User: Which surface of this bacterial PIN domain nuclease does my 125-residue nanobody cover?

Target: MIAIDTNVVVRFLTRDDERQYAKAFQMIRNAPRIFLSDTVILETEWVLRHAYGFSSKEIHSAMTALFGLENIVLRDARALSAALAWYMAGSDFADALHLALCAHCQELFTFDKAFFRHIGTKSKCPVRLL

Starting nanobody: QVQLQESGGGLVQAGGSLRLSCAASGRSFSTLHMGWFRQAPGKEREFVAAISNDGDSTKYVDSVKGRFTISRDNSKNTVYLEMNSLKPEDTAVYYCGALVILLGRTIRASDVHYWGQGTQVTVSS

Advisor: A mostly helical face, with hydrophobic F12, L66 and L69 bordered by charged R15, E18 and K57. Numbering runs sequentially along each chain. All structures and binding effects here are computed, not measured.

User: The starting design is the current lead. Its R27 grazes target E70, N53 hydrogen-bonds to S61, D111 binds R15 and Y21, and H113 rests on F12 and L69. How would R27H, N53W, D111Q and H113W compare?

Advisor: Predicted affinity is much lower. W113 reaches more target surface, but Q111 gives up the R15 salt bridge and W53 the S61 backbone bond, possibly outweighing that gain.

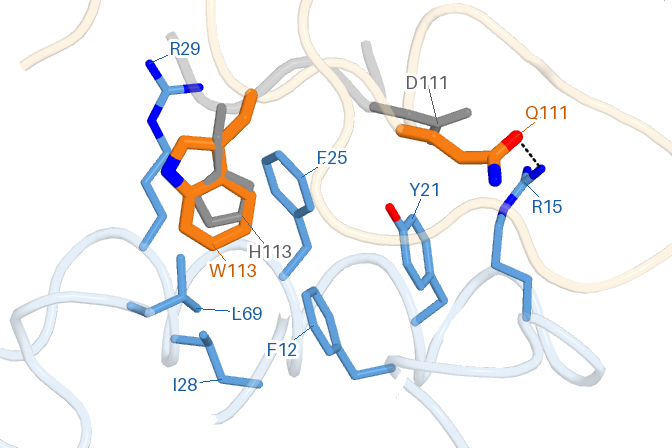
H113W and D111Q near target F12, R15 and Y21, with old side chains gray, new ones orange and target residues blue. Each close-up shows one of several predicted models, with close polar atoms joined by dashes; a bond that most other predictions lack is treated as absent in the text.

User: Classify R105E, S110R, D111A and H113L, all in CDR3. R105 touches target T14 and R15, and S110 skims F25.

Advisor: Strongly affinity-reducing in the prediction, with no reliable pose. Removing D111's charge may contribute.

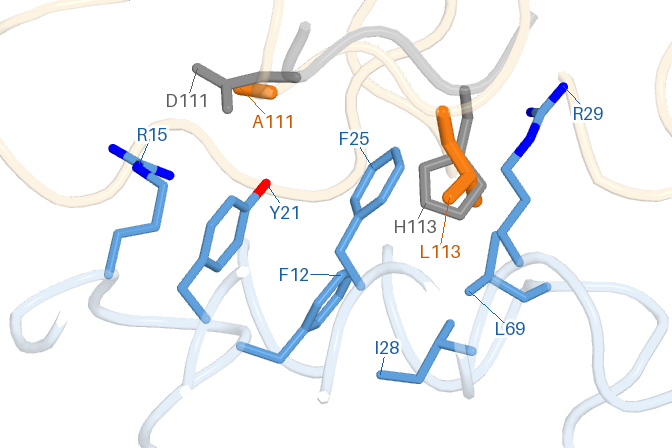
H113L and D111A with target F12, R15 and L69.

User: CDR1's T31 lies against target T64 and G68. Would T31E with D111F improve the current lead?

Advisor: No, a large predicted setback. The docking is uncertain, so neither edit can be singled out.

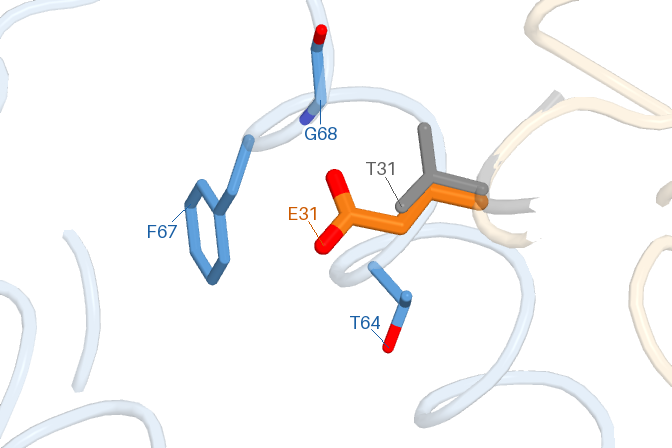
T31E beside target T64 and G68.

User: What comes of S28P, N53Y, L103I and V112T? S28 bonds to target G68's backbone, L103 contacts L13, F54, E58 and A62, and V112 brushes F25 and R29.

Advisor: A large reduction in predicted binding, without a trustworthy pose. Proline cannot donate a hydrogen bond, which might matter at 28.

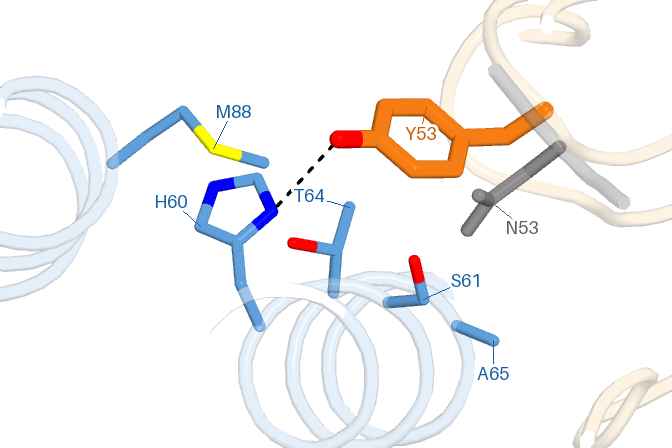
N53Y near target H60, S61 and T64.

User: D56 forms a salt bridge with target K57, and R108 with E18. Do N53Q, D56Y, L103M and R108W gain or lose affinity?

Advisor: The mutant is predicted to lose heavily. Q53 keeps the bonds to target S61, but both bridges vanish and M103 retains only F54. Lost charge pairing is a plausible cause.

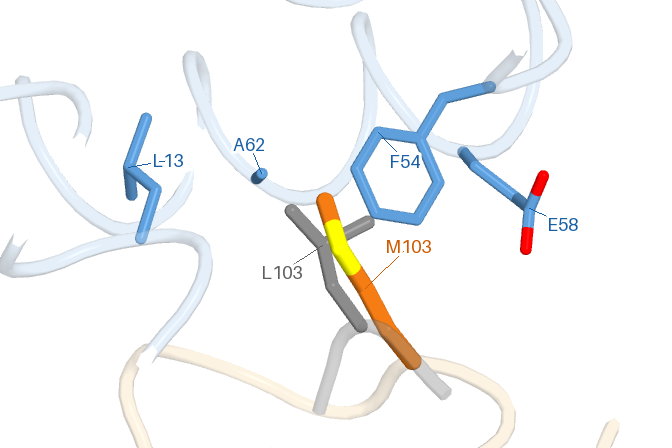
L103M among target L13, F54, E58 and A62.

User: Imagine R27K, S28R, D56Y and D111S, at positions facing target E70, G68, K57 and R15 respectively. How does affinity compare?

Advisor: It is predicted to be lower. R28 keeps the bond to target G68 and reaches E70, but probably cannot offset the lost K57 and R15 salt bridges.

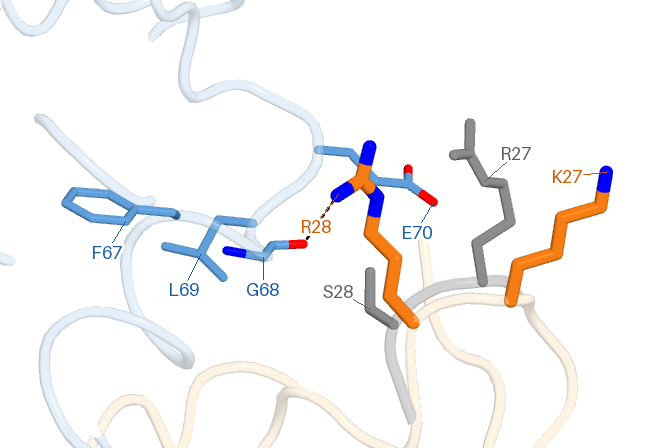
S28R and R27K near target G68 and E70.

User: T106 bonds to target R15 through its backbone. How would you classify T106W with V112M?

Advisor: As sharply affinity-reducing, by prediction. No dependable pose emerges, so contacts cannot explain it.

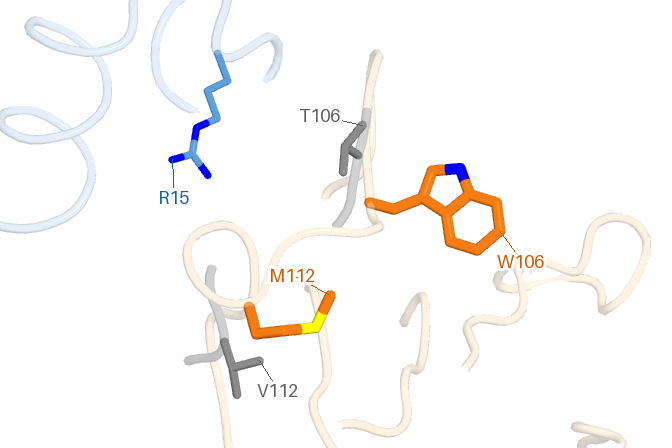
T106W and V112M with target R15.

User: Would T31S, H33N, L102P and T106D make a better hit? H33 sits against target S61 and A65, while L102 has no stable contact.

Advisor: Yes, a predicted improvement, and this becomes the current lead. S31 forms a backbone-to-backbone bond with target A65, D106 keeps the R15 bond, and V2 gains one to E70, although L103 leaves L13 and F54. CDR1 may seat better while proline stiffens CDR3, but no edit is isolated.

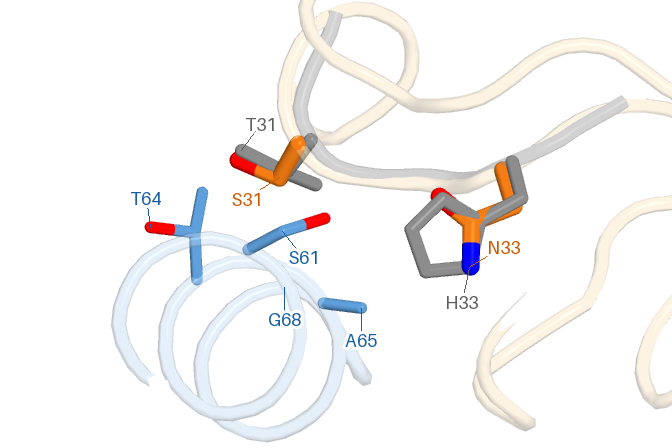
T31S and H33N along target S61, T64, A65 and G68.

User: What is the outcome of L32W and R108Y? Binder L32 now touches target A65 and G68, and R108 still pairs with E18.

Advisor: A predicted reduction. W32 keeps only target A65, and Y108 lies against R15 without the E18 bridge, suggesting an aromatic ring cannot replace that charge.

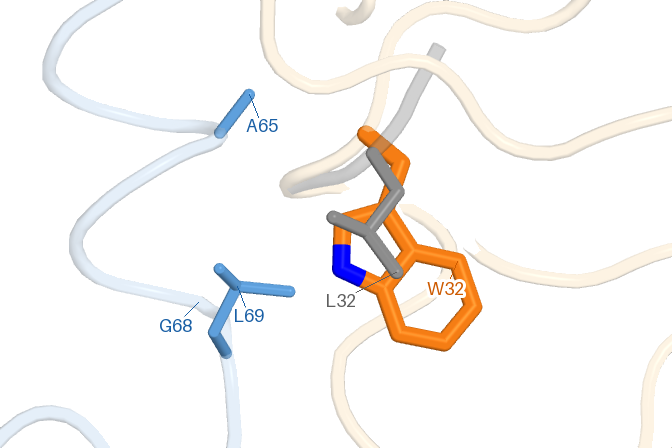
L32W beside target A65, G68 and L69.

User: Does L32F with H113W gain or lose? H113 currently covers target F12, F25 and L69.

Advisor: Neither; predicted affinity is about unchanged. F32 shifts to target G68 and L69, and W113 adds I28 and R29. Losses elsewhere, including V2's bond to E70, may cancel the gain.

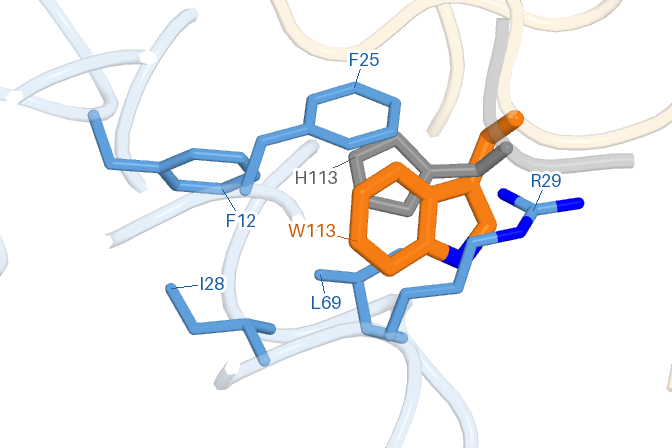
H113W with target F12, F25, I28, R29 and L69.

User: Y114 touches target L69 and bonds to E70's backbone, while D106 holds R15. How would D106W with Y114T compare?

Advisor: Lower in predicted affinity. W106 keeps the backbone bond, but T114 loses contact, and the binder's V2 and S28 bonds disappear. Loosening around target G68 to E70 may be responsible.

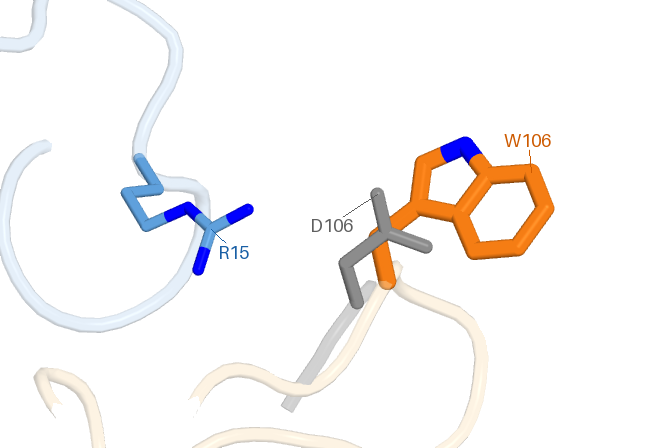
D106W beside target R15.

User: Classify D54A, D56Y, D106W and D111E. CDR2's D54 skims target K57, which D56 pairs with.

Advisor: Strongly affinity-reducing, as modelled. E111 preserves the bridge to target R15 but not the Y21 hydrogen bond, and Y56 leaves K57 for M88. Keeping that one charge seems insufficient.

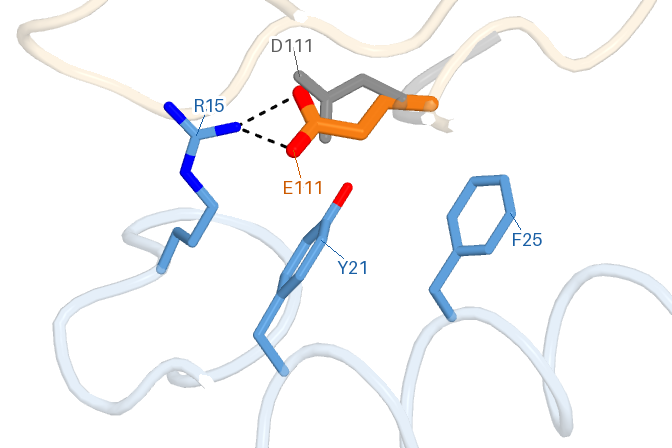
D111E near target R15, Y21 and F25.

User: R105 bonds to target T14's backbone, and S110 grazes F25. Would R105I with S110E be an improvement?

Advisor: No, a lateral change in the prediction. I105 touches target T14 without the bond, which appears dispensable, and E110 stays peripheral.

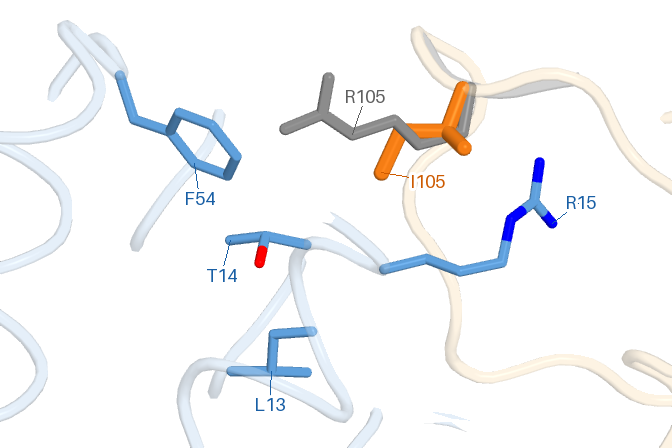
R105I near target T14 and R15.

User: What do L99F and I101L do in CDR3? L99 brushes target A65, and I101 contacts R15 and Y21.

Advisor: They improve predicted binding and join the current lead. F99 has no steady target contact and L101 keeps only R15, so contacts don't explain the gain. The loop's own packing might.

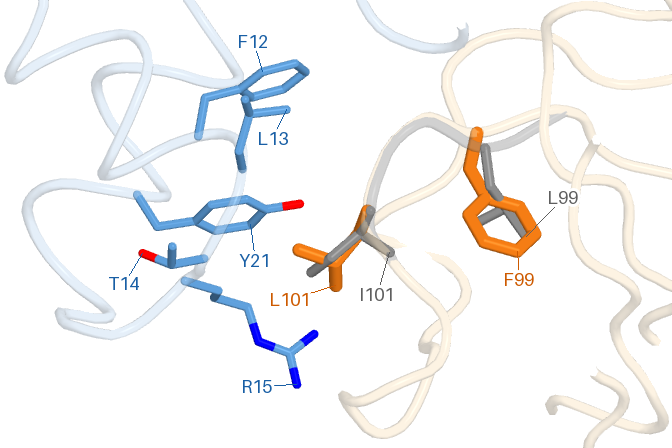
I101L and L99F with target F12, R15 and Y21.

User: N33 lightly touches target S61 and A65, and D54 skims K57. Do N33K and D54I gain or lose?

Advisor: They lose predicted affinity. K33 makes only glancing contact, I54 none that lasts, and D56 no longer rests against target K57. A more positive binder surface may suit that lysine poorly.

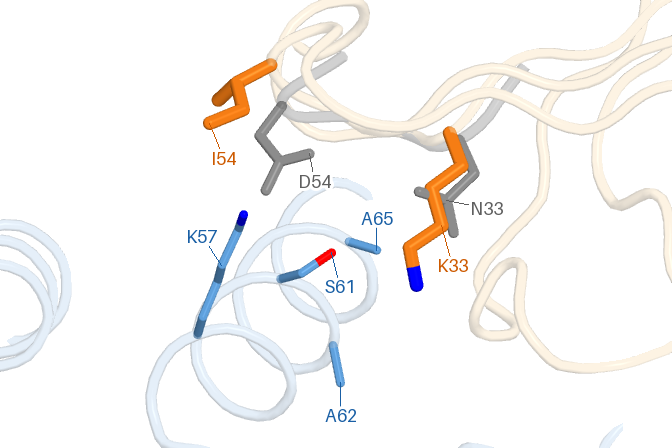
N33K and D54I near target K57, S61 and A65.

User: How would S110L with H113I compare? S110 skims target F25, and H113 contacts F12, F25, R29 and L69.

Advisor: Predicted affinity is comparable. L110 remains marginal, while I113 drops target R29 but still covers the hydrophobic residues, which seems enough.

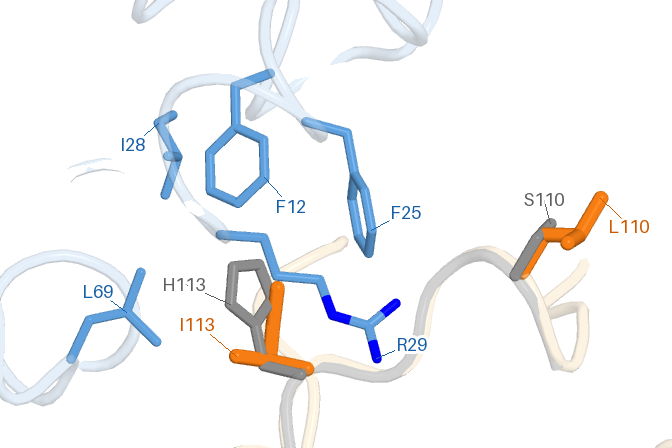
H113I and S110L by target F12, F25 and L69.

User: Classify S28T, N33H, D106E and H113W. S28 still bonds to target G68, and D106 to R15.

Advisor: Neutral, by prediction. H33 meets target A65, E106 keeps its bond and W113 spreads further, but T28 loses the G68 bond and Y114 disengages. These may balance out.

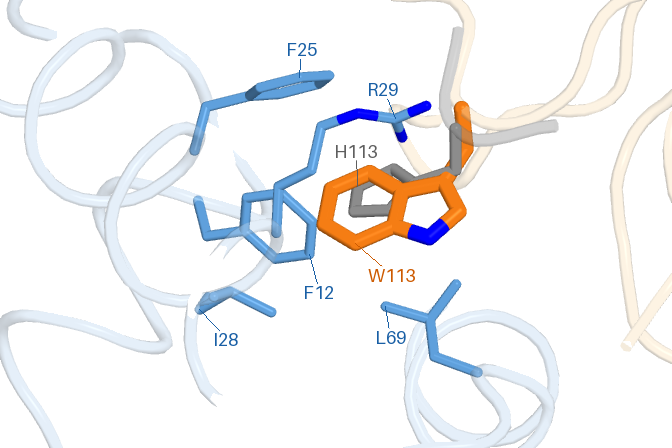
H113W against target F12, F25, I28, R29 and L69.

User: Would S28K with N53Y improve our hit? Those positions hydrogen-bond to target G68 and S61.

Advisor: No, a large predicted setback. K28 still touches target G68, and Y53 bonds to H60 instead of S61. Since T28 loses the G68 bond in a neutral mutant, lysine's bulk or charge, or the tyrosine, is the likelier cause.

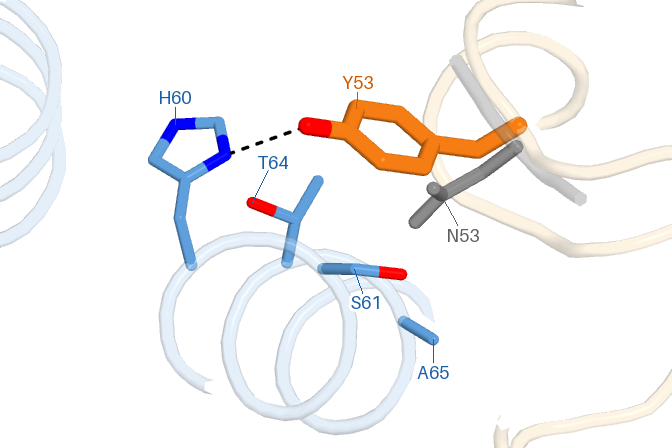
N53Y with target H60, S61, T64 and A65.

User: Which design is best overall, and what does this target want?

Advisor: The current lead, carrying T31S, H33N, L99F, I101L, L102P and T106D. It is predicted to bind far better than the start, with a confidently modelled interface.

Final nanobody: QVQLQESGGGLVQAGGSLRLSCAASGRSFSSLNMGWFRQAPGKEREFVAAISNDGDSTKYVDSVKGRFTISRDNSKNTVYLEMNSLKPEDTAVYYCGAFVLPLGRDIRASDVHYWGQGTQVTVSS

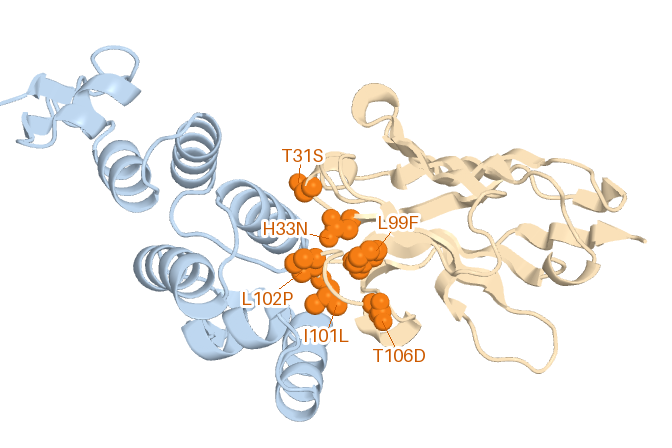
The whole final complex, target pale blue and binder pale orange, with side chains that differ from the start as orange spheres.

The predictions favor hydrophobic cover of target F12 and L69, supplied by binder V100 and H113, with Y114 also on L69. Position 113 tolerates isoleucine or tryptophan without a net gain, and 105 and 110 also look permissive.

Around that patch, they favor complementary charges: binder D56 for target K57, R108 for E18, and D111 for R15, with its hydrogen bond to Y21. Small polar residues suit the stretch from target S61 to G68, namely binder N53, S31 and S28. Position 106 bonds through its backbone and accepts aspartate or glutamate.

They argue against replacing N53, D56, R108 or D111, and against long basic residues at 28 or tryptophan at 106. Every such mutant is predicted to bind worse, though each carries other edits, so individual blame remains an inference.